Comparing antibody variants against a HoxE domain protein

The target was a bidirectional hydrogenase complex HoxE domain protein from Bacillota: MMTINICIGSACHLKGSYNVVSELQEMIEESGLGDRVELTGVFCLGHCTDAVSVQIGDEVFSVNTDNVGEFFKNQVLAKI

The starting design was an antibody Fv: VH: QVQLVQSGAEVKKPGSSVKVSCKASGGTSYAYAISWVRQAPGQGLEYLGYIESVNGETRYNQKFKGRVTITADKSTSTAYMELSSLRSEDTAVYYCARAEIDLRRFEIGFYWGQGTMVTVSS VL: DVVMTQSPLSLPVTLGQPASISCRSSQSLENKESYFYFYWFQQRPGQSPRRLIYKVSNRSSGVPDRFSGSGSGTDFTLKISRVEAEDVGVYYCMQHLNDQWTFGQGTKLEIK

Predicted structure:
């Protein structure tokens, strides 16, 4: 089970966390990964990034609607 | 249904500290925060800070930074708030509030404890 | 620091008449996604607060449809179309900005 923590704190909200959550949920469903990948929201990741802060394990990524497809490909699909 | 039960009322002297507990039952959410809010007699709600469940990160209201410490014990589903260097102005009902994130609904559910009266008098 | 300013602070209302409570934030909610962080809470006498309205305009479960929320940017409004005796209490706007919960001062609704 891969757990993806997505910051929904107000700072990441201004950077588009709703849209990132929506797109990731859709990609997981379309890939049939609902029982292998779990999205969770968190109020704070302890890291500021230029876009929405997304955590897998100990790594934090900066994700927006422009790069969420590459993020999913490289950090989710390639690593499950 | 999530229920929050707080520790009992306390009477404290100025300069001492108080630690209030907040035990949760019935919660199944992985991601949540426990916030602490106080209400002085006849006054409004005042936020103290929170701790979030996933990484244990805390955030404090700057007004109380240095006097408030918020911790959690995941094994007992209990959060704690400690307020130090107590003054008479700290006399209030202290509430814990649990905020649970539901990403599918993109919504936050709120559950409040019953409140703990802390009285600071000489 | 975000400041939430409610008006009025005391609201005596005749039963069956409408009531309106304003909340102004010192920091704007720039878009619909930011509505996620705006709430109205109700605190009845002797009780803990409860979530009344979320996402600016959505009623919590069990909240009668005489309650409605609206607003955008810095200005938000809670309306009660016909005040009933059970509506007595204090109403707080709240938003979660800058990783802080900020409450308005509260509006005490009373039956006159």

All structures and outcomes here were predicted by computation, and none was measured. H: and L: mark the antibody's heavy and light chains, each numbered sequentially; unprefixed residues belong to the target.

In the starting complex, CDR-H3 lay across a largely hydrophobic surface, with H:Ile101 against Ile8, H:Leu103 against Val21 and Leu39, and H:Phe106 against Tyr18. Both chains surrounded Phe43, while CDR-L1 met the stretch from Ile8 to His13. Each candidate was made from, and compared with, the best design so far, called the reference.

1. The first candidate changed H:isoleucine 101 to glycine and L:tyrosine 37 to phenylalanine. The isoleucine had touched Ile8 and Gly41 through Phe43; the tyrosine had hydrogen-bonded to the backbone of Ile8 and Gly9. The pair was predicted to destabilize the complex and was dropped. No reliable pose emerged, so lost packing and lost hydrogen bonds both remained possible causes.

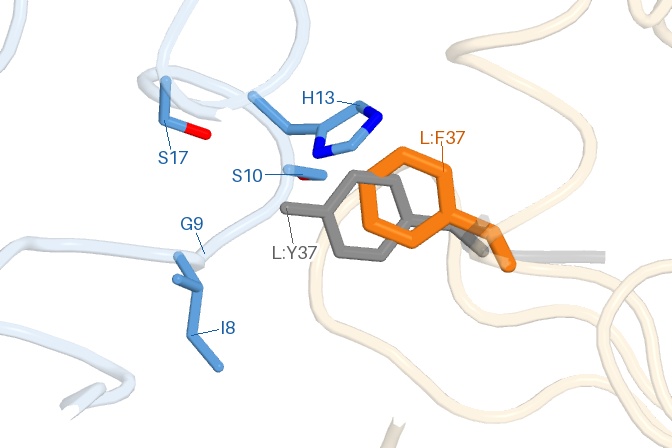
L:Tyrosine 37 (gray) to phenylalanine (orange), with target residues Ile8, Gly9, Ser10 and His13 in blue. Here and below, any dashes link polar atoms that lie close in one sampled model; the discussion ignores those that don't recur across predictions.

2. Next came H:tyrosine 30 to threonine and H:asparagine 55 to phenylalanine, at positions that had grazed Thr40 and Leu45, respectively. The score was essentially level, and the reference stayed. H:Phe55 packed against Leu45 and Gln55, while H:Thr30 made no lasting contact.

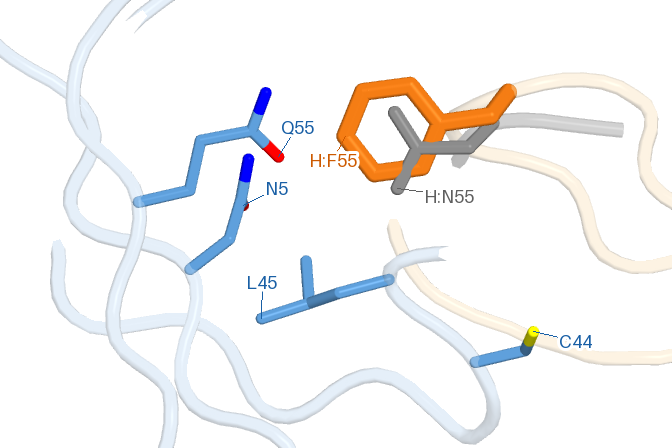
H:Asparagine 55 to phenylalanine, near Cys44, Leu45 and Gln55.

3. Mutating H:leucine 103 to glutamine replaced a side chain nestled among Val21, Leu39, Thr40 and Gly41. The calculation strongly disfavored it, and it was discarded. The pose became uncertain; a polar amide probably suited this hydrophobic patch poorly, since burying it costs favorable interactions with water.

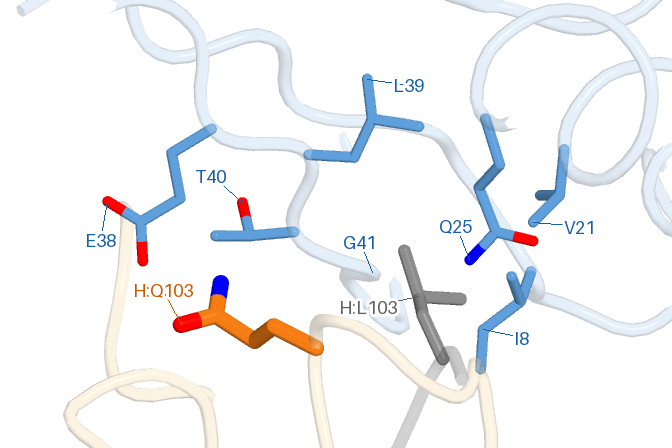
H:Leucine 103 to glutamine, overlaid on the reference pose beside Val21, Leu39, Thr40 and Gly41.

4. This candidate combined H:arginine 104 to histidine with L:tyrosine 35 to serine. The arginine had brushed Gln25, and the tyrosine had no regular target partner. The pair was predicted to be harmless but was not kept. Both positions stayed peripheral, which probably explained the tolerance.

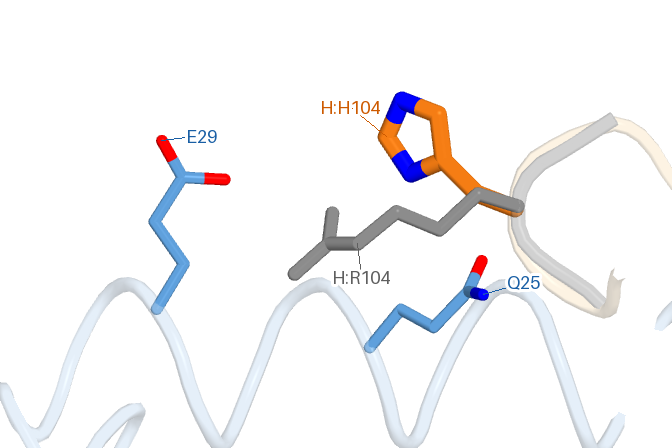
H:Arginine 104 to histidine, near Gln25 and Glu29.

5. Changing L:leucine 97 to threonine altered a residue in faint contact with Ser10. The calculation had no real preference, so leucine remained. L:Thr97 and L:Asp99 both gained hydrogen bonds with Ser10, which may merely have replaced bonds to water.

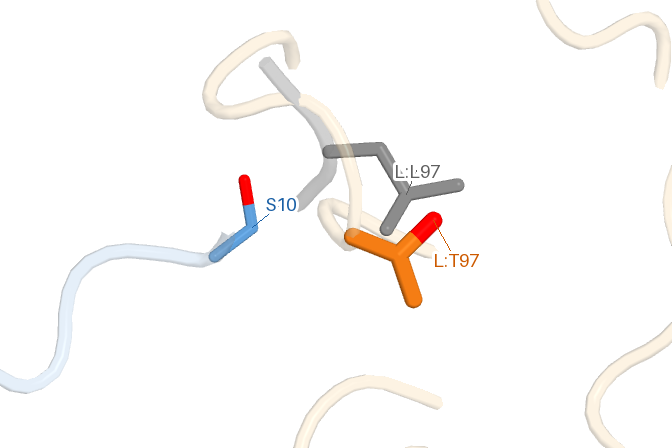
L:Leucine 97 to threonine, beside Ser10.

6. The mutation of L:serine 34 to threonine added a methyl group to a residue whose backbone had hydrogen-bonded to His13. Predicted binding hardly moved, and the reference held. L:Thr34 only skimmed His13, suggesting that the bond was dispensable.

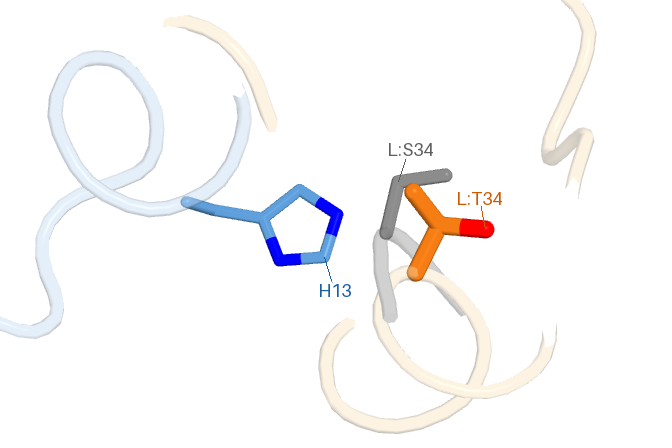
L:Serine 34 to threonine, beside His13.

7. Here H:tyrosine 32 to isoleucine accompanied H:phenylalanine 106 to asparagine. Only the phenylalanine had steadily touched the target, at Tyr18 and Val21. Predicted to bind more weakly, the candidate was set aside. It could not be placed reliably. Removing the ring from the target's helix was the likelier cause, although neither mutation was tried alone.

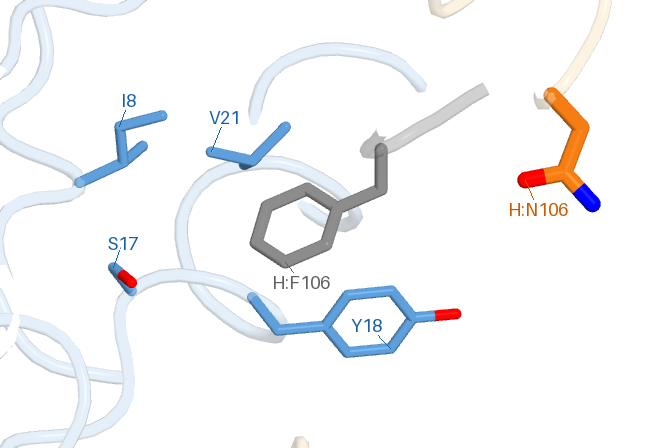
H:Phenylalanine 106 to asparagine, overlaid on the reference pose near Tyr18 and Val21.

8. H:Asparagine 55 to glycine was paired with L:tyrosine 37 to histidine. The asparagine had lightly touched Cys44; the tyrosine had bonded to the Ile8 and Gly9 backbone and rested against Ser10 and His13. The result was a near tie, leaving the reference unchanged. H:Gly55 lost contact, while L:His37 kept the Ser10 and His13 packing without the bonds, hinting that a ring was sufficient there.

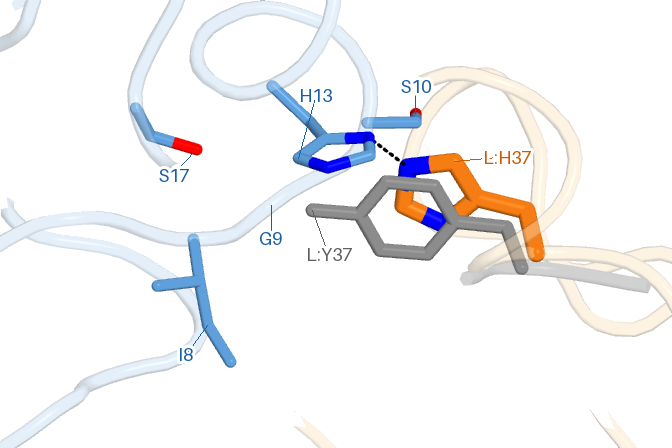
L:Tyrosine 37 to histidine, near Ile8, Gly9, Ser10 and His13.

9. L:Leucine 97 to threonine returned alongside L:asparagine 98 to leucine. Both original residues had adjoined Ser10, the asparagine through a hydrogen bond. The pair was predicted to be neutral and was not adopted. L:Leu98 preserved that bond, presumably because it came from the antibody's backbone.

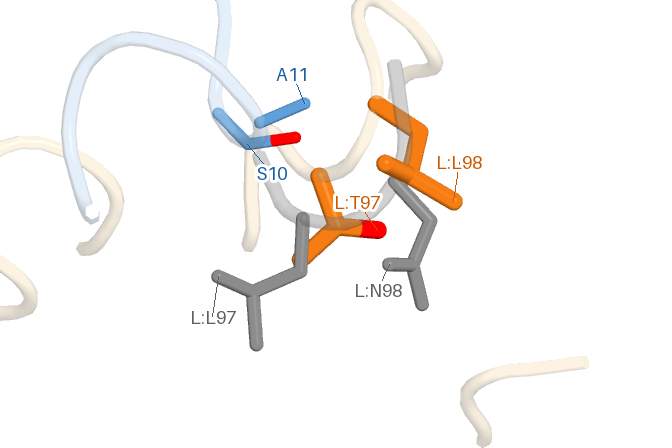
L:Asparagine 98 to leucine and L:leucine 97 to threonine, beside Ser10 and Ala11.

10. Mutating L:serine 34 to leucine revisited the position whose backbone had bonded to His13. The candidate was neither superior nor inferior by the score, so serine stayed. L:Leu34 exchanged that bond for packing against Leu14, apparently an even trade in this setting.

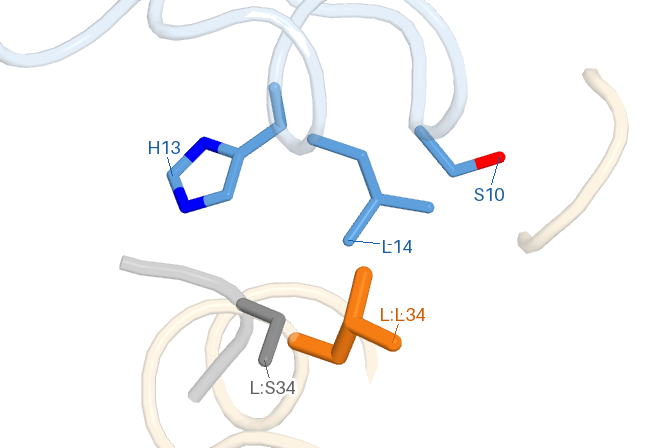
L:Serine 34 to leucine, near Ser10, His13 and Leu14.

11. The next candidate changed H:glutamate 57 to arginine and H:phenylalanine 106 to tryptophan. The glutamate had leaned on Cys44, and the phenylalanine on Tyr18 and Val21. It was predicted to bind more tightly and became the reference. H:Arg57 spanned Cys44 through Gly46, H:Trp106 added Ile8 to the old ring's partners, and H:Glu52 gained a hydrogen bond to the Phe43 backbone. Larger side chains plausibly covered more surface, but their contributions could not be separated.

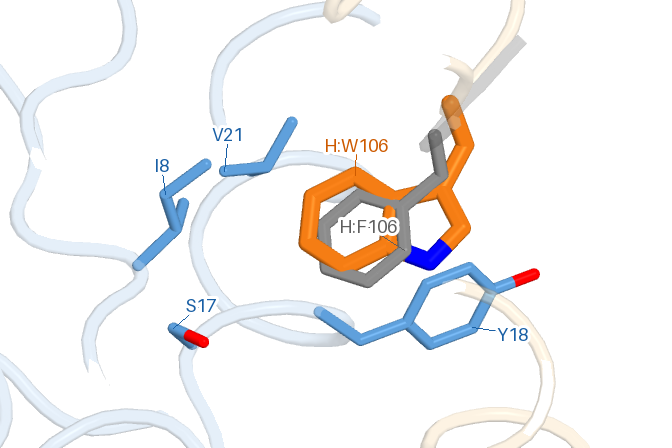
H:Phenylalanine 106 to tryptophan, among Ile8, Ser17, Tyr18 and Val21.

12. H:Tyrosine 30 to proline came with L:tyrosine 37 to phenylalanine. In the reference, H:Tyr30 had packed against Thr3 and Thr40, while L:Tyr37 had touched His13 and bonded to the Ile8 backbone. The calculation favored the pair, and both were carried forward. H:Pro30 made little contact, whereas L:Phe37 lay against Gly9, Ser10 and His13. The ring may have settled better without its hydroxyl, or proline may have stiffened its loop. In hindsight, H:Gly101 was the likelier problem in candidate 1.

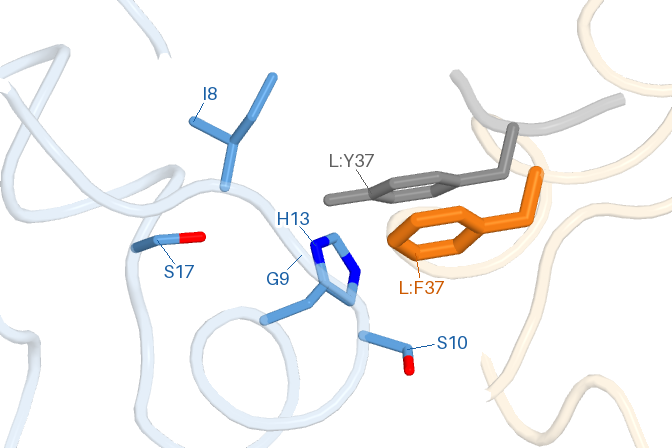
L:Tyrosine 37 to phenylalanine, beside Ile8, Gly9, Ser10 and His13.

13. Changing L:aspartate 99 to leucine removed a charge loosely touching Gly9, Ser10 and Phe43. It was predicted to be harmless, with no advantage to carry forward. L:Leu99 packed against Phe43, which was perhaps already well enough covered.

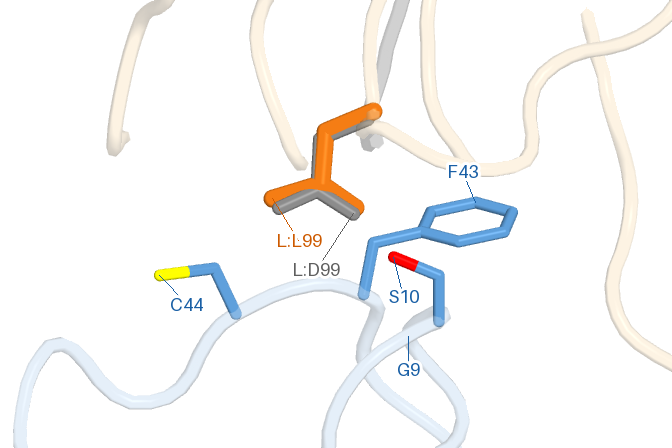
L:Aspartate 99 to leucine, near Gly9, Ser10 and Phe43.

14. H:Proline 30 to arginine introduced a charge where the proline had just reached Glu38 and Thr40. Predicted stability was about the same, and proline was retained. H:Arg30 formed a salt bridge with Glu38 and a hydrogen bond to Thr3, gains possibly offset by immobilizing and dehydrating a long side chain.

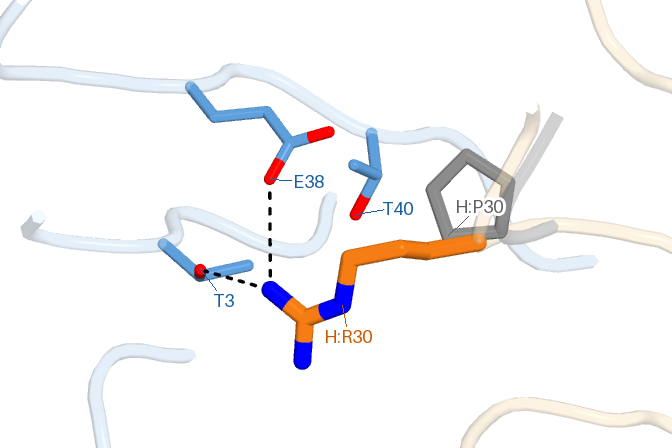
H:Proline 30 to arginine, near Thr3, Glu38 and Thr40.

15. This candidate joined H:arginine 59 to tryptophan with H:leucine 103 to arginine. The original arginine had grazed Cys44, while the leucine had covered Val21 and Leu39 through Gly41. It was far inferior by the score and was rejected. No dependable pose was found. As in candidate 3, polarity at the leucine's site probably hurt, though the tryptophan could have contributed.

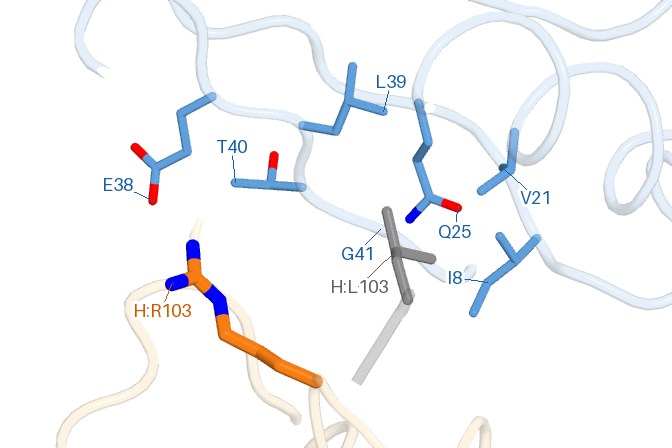
H:Leucine 103 to arginine, overlaid on the reference pose beside Val21, Leu39, Thr40 and Gly41.

16. L:Serine 34 to leucine was tried again, with the serine's backbone still bonded to His13. This time it was predicted to stabilize the complex and entered the reference. L:Leu34 contacted both Ser10 and Leu14, L:Asn31 reached Leu14, and H:Trp106 and L:Phe36 met His13. The mutations adopted since candidate 10 had apparently let this region pack more closely around leucine.

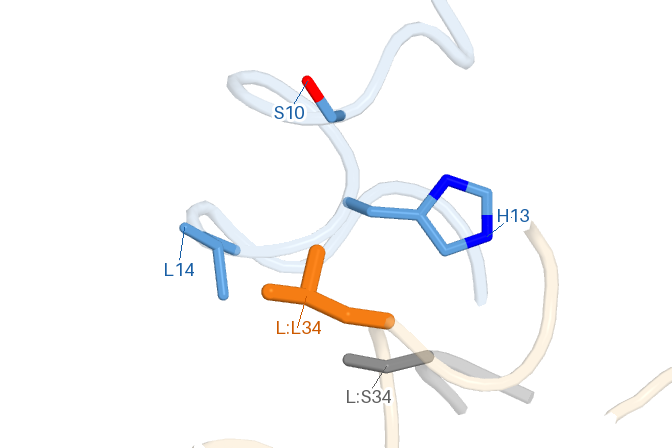
L:Serine 34 to leucine, alongside Ser10, His13 and Leu14.

17. L:Histidine 96 to methionine was combined with L:aspartate 99 to asparagine. The histidine had rested on Phe43, which the aspartate had only brushed. The calculation was indifferent, and the reference stood. Both new residues packed against Phe43, and L:Asn99 bonded to its backbone; these contacts did not explain the lack of gain.

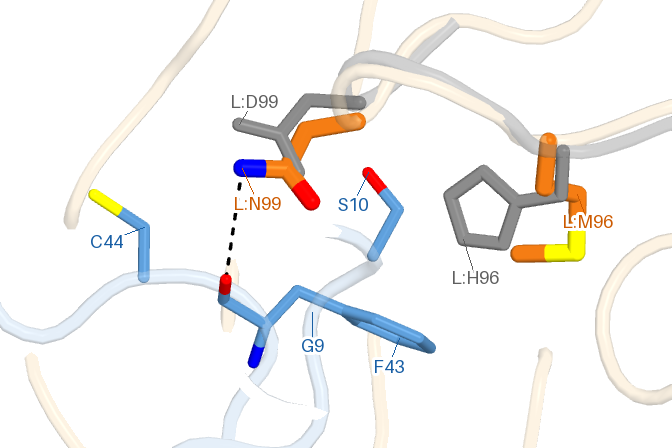
L:Aspartate 99 to asparagine and L:histidine 96 to methionine, near Phe43 and Cys44.

The best design was candidate 16, far superior to the start by the score: VH: QVQLVQSGAEVKKPGSSVKVSCKASGGTSPAYAISWVRQAPGQGLEYLGYIESVNGRTRYNQKFKGRVTITADKSTSTAYMELSSLRSEDTAVYYCARAEIDLRRWEIGFYWGQGTMVTVSS VL: DVVMTQSPLSLPVTLGQPASISCRSSQSLENKELYFFFYWFQQRPGQSPRRLIYKVSNRSSGVPDRFSGSGSGTDFTLKISRVEAEDVGVYYCMQHLNDQWTFGQGTKLEIK

It carried H:Pro30, H:Arg57, H:Trp106, L:Leu34 and L:Phe37, and its interface was predicted with confidence.

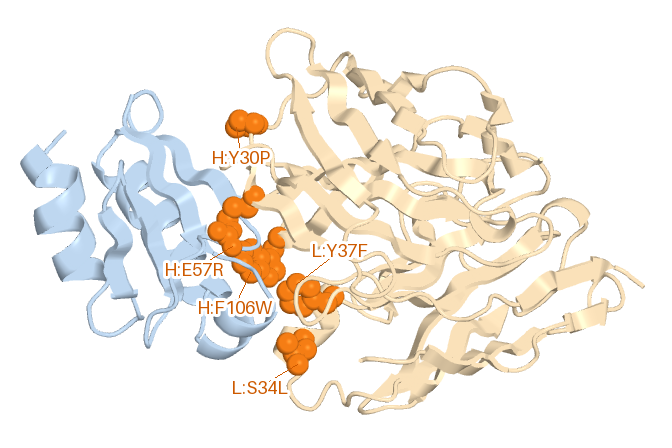
The final complex, with the target pale blue, the antibody pale orange and the mutated side chains as orange spheres.

Against this target, the predictions favored a hydrophobic CDR-H3: leucine at H:103 against Val21 and Leu39, isoleucine at H:101 between Ile8 and Phe43, and a large aromatic at H:106 along the helix bearing Tyr18. They also favored a ring at L:37, with no need for a hydroxyl, and leucine at L:34 against Leu14 once the other mutations were present. Phe43 stayed surrounded by both chains, with H:Glu52 bonding to its backbone and H:Arg57 lying along the adjoining loop. Support for the choices at H:30, H:57, H:101, H:106 and L:37 came only from paired mutations.

The clearest thing to avoid was a polar or charged side chain at H:103, probably followed by loss of hydrophobic bulk at H:101 or H:106. Extra hydrogen bonds or a salt bridge at the rim brought no predicted benefit on their own.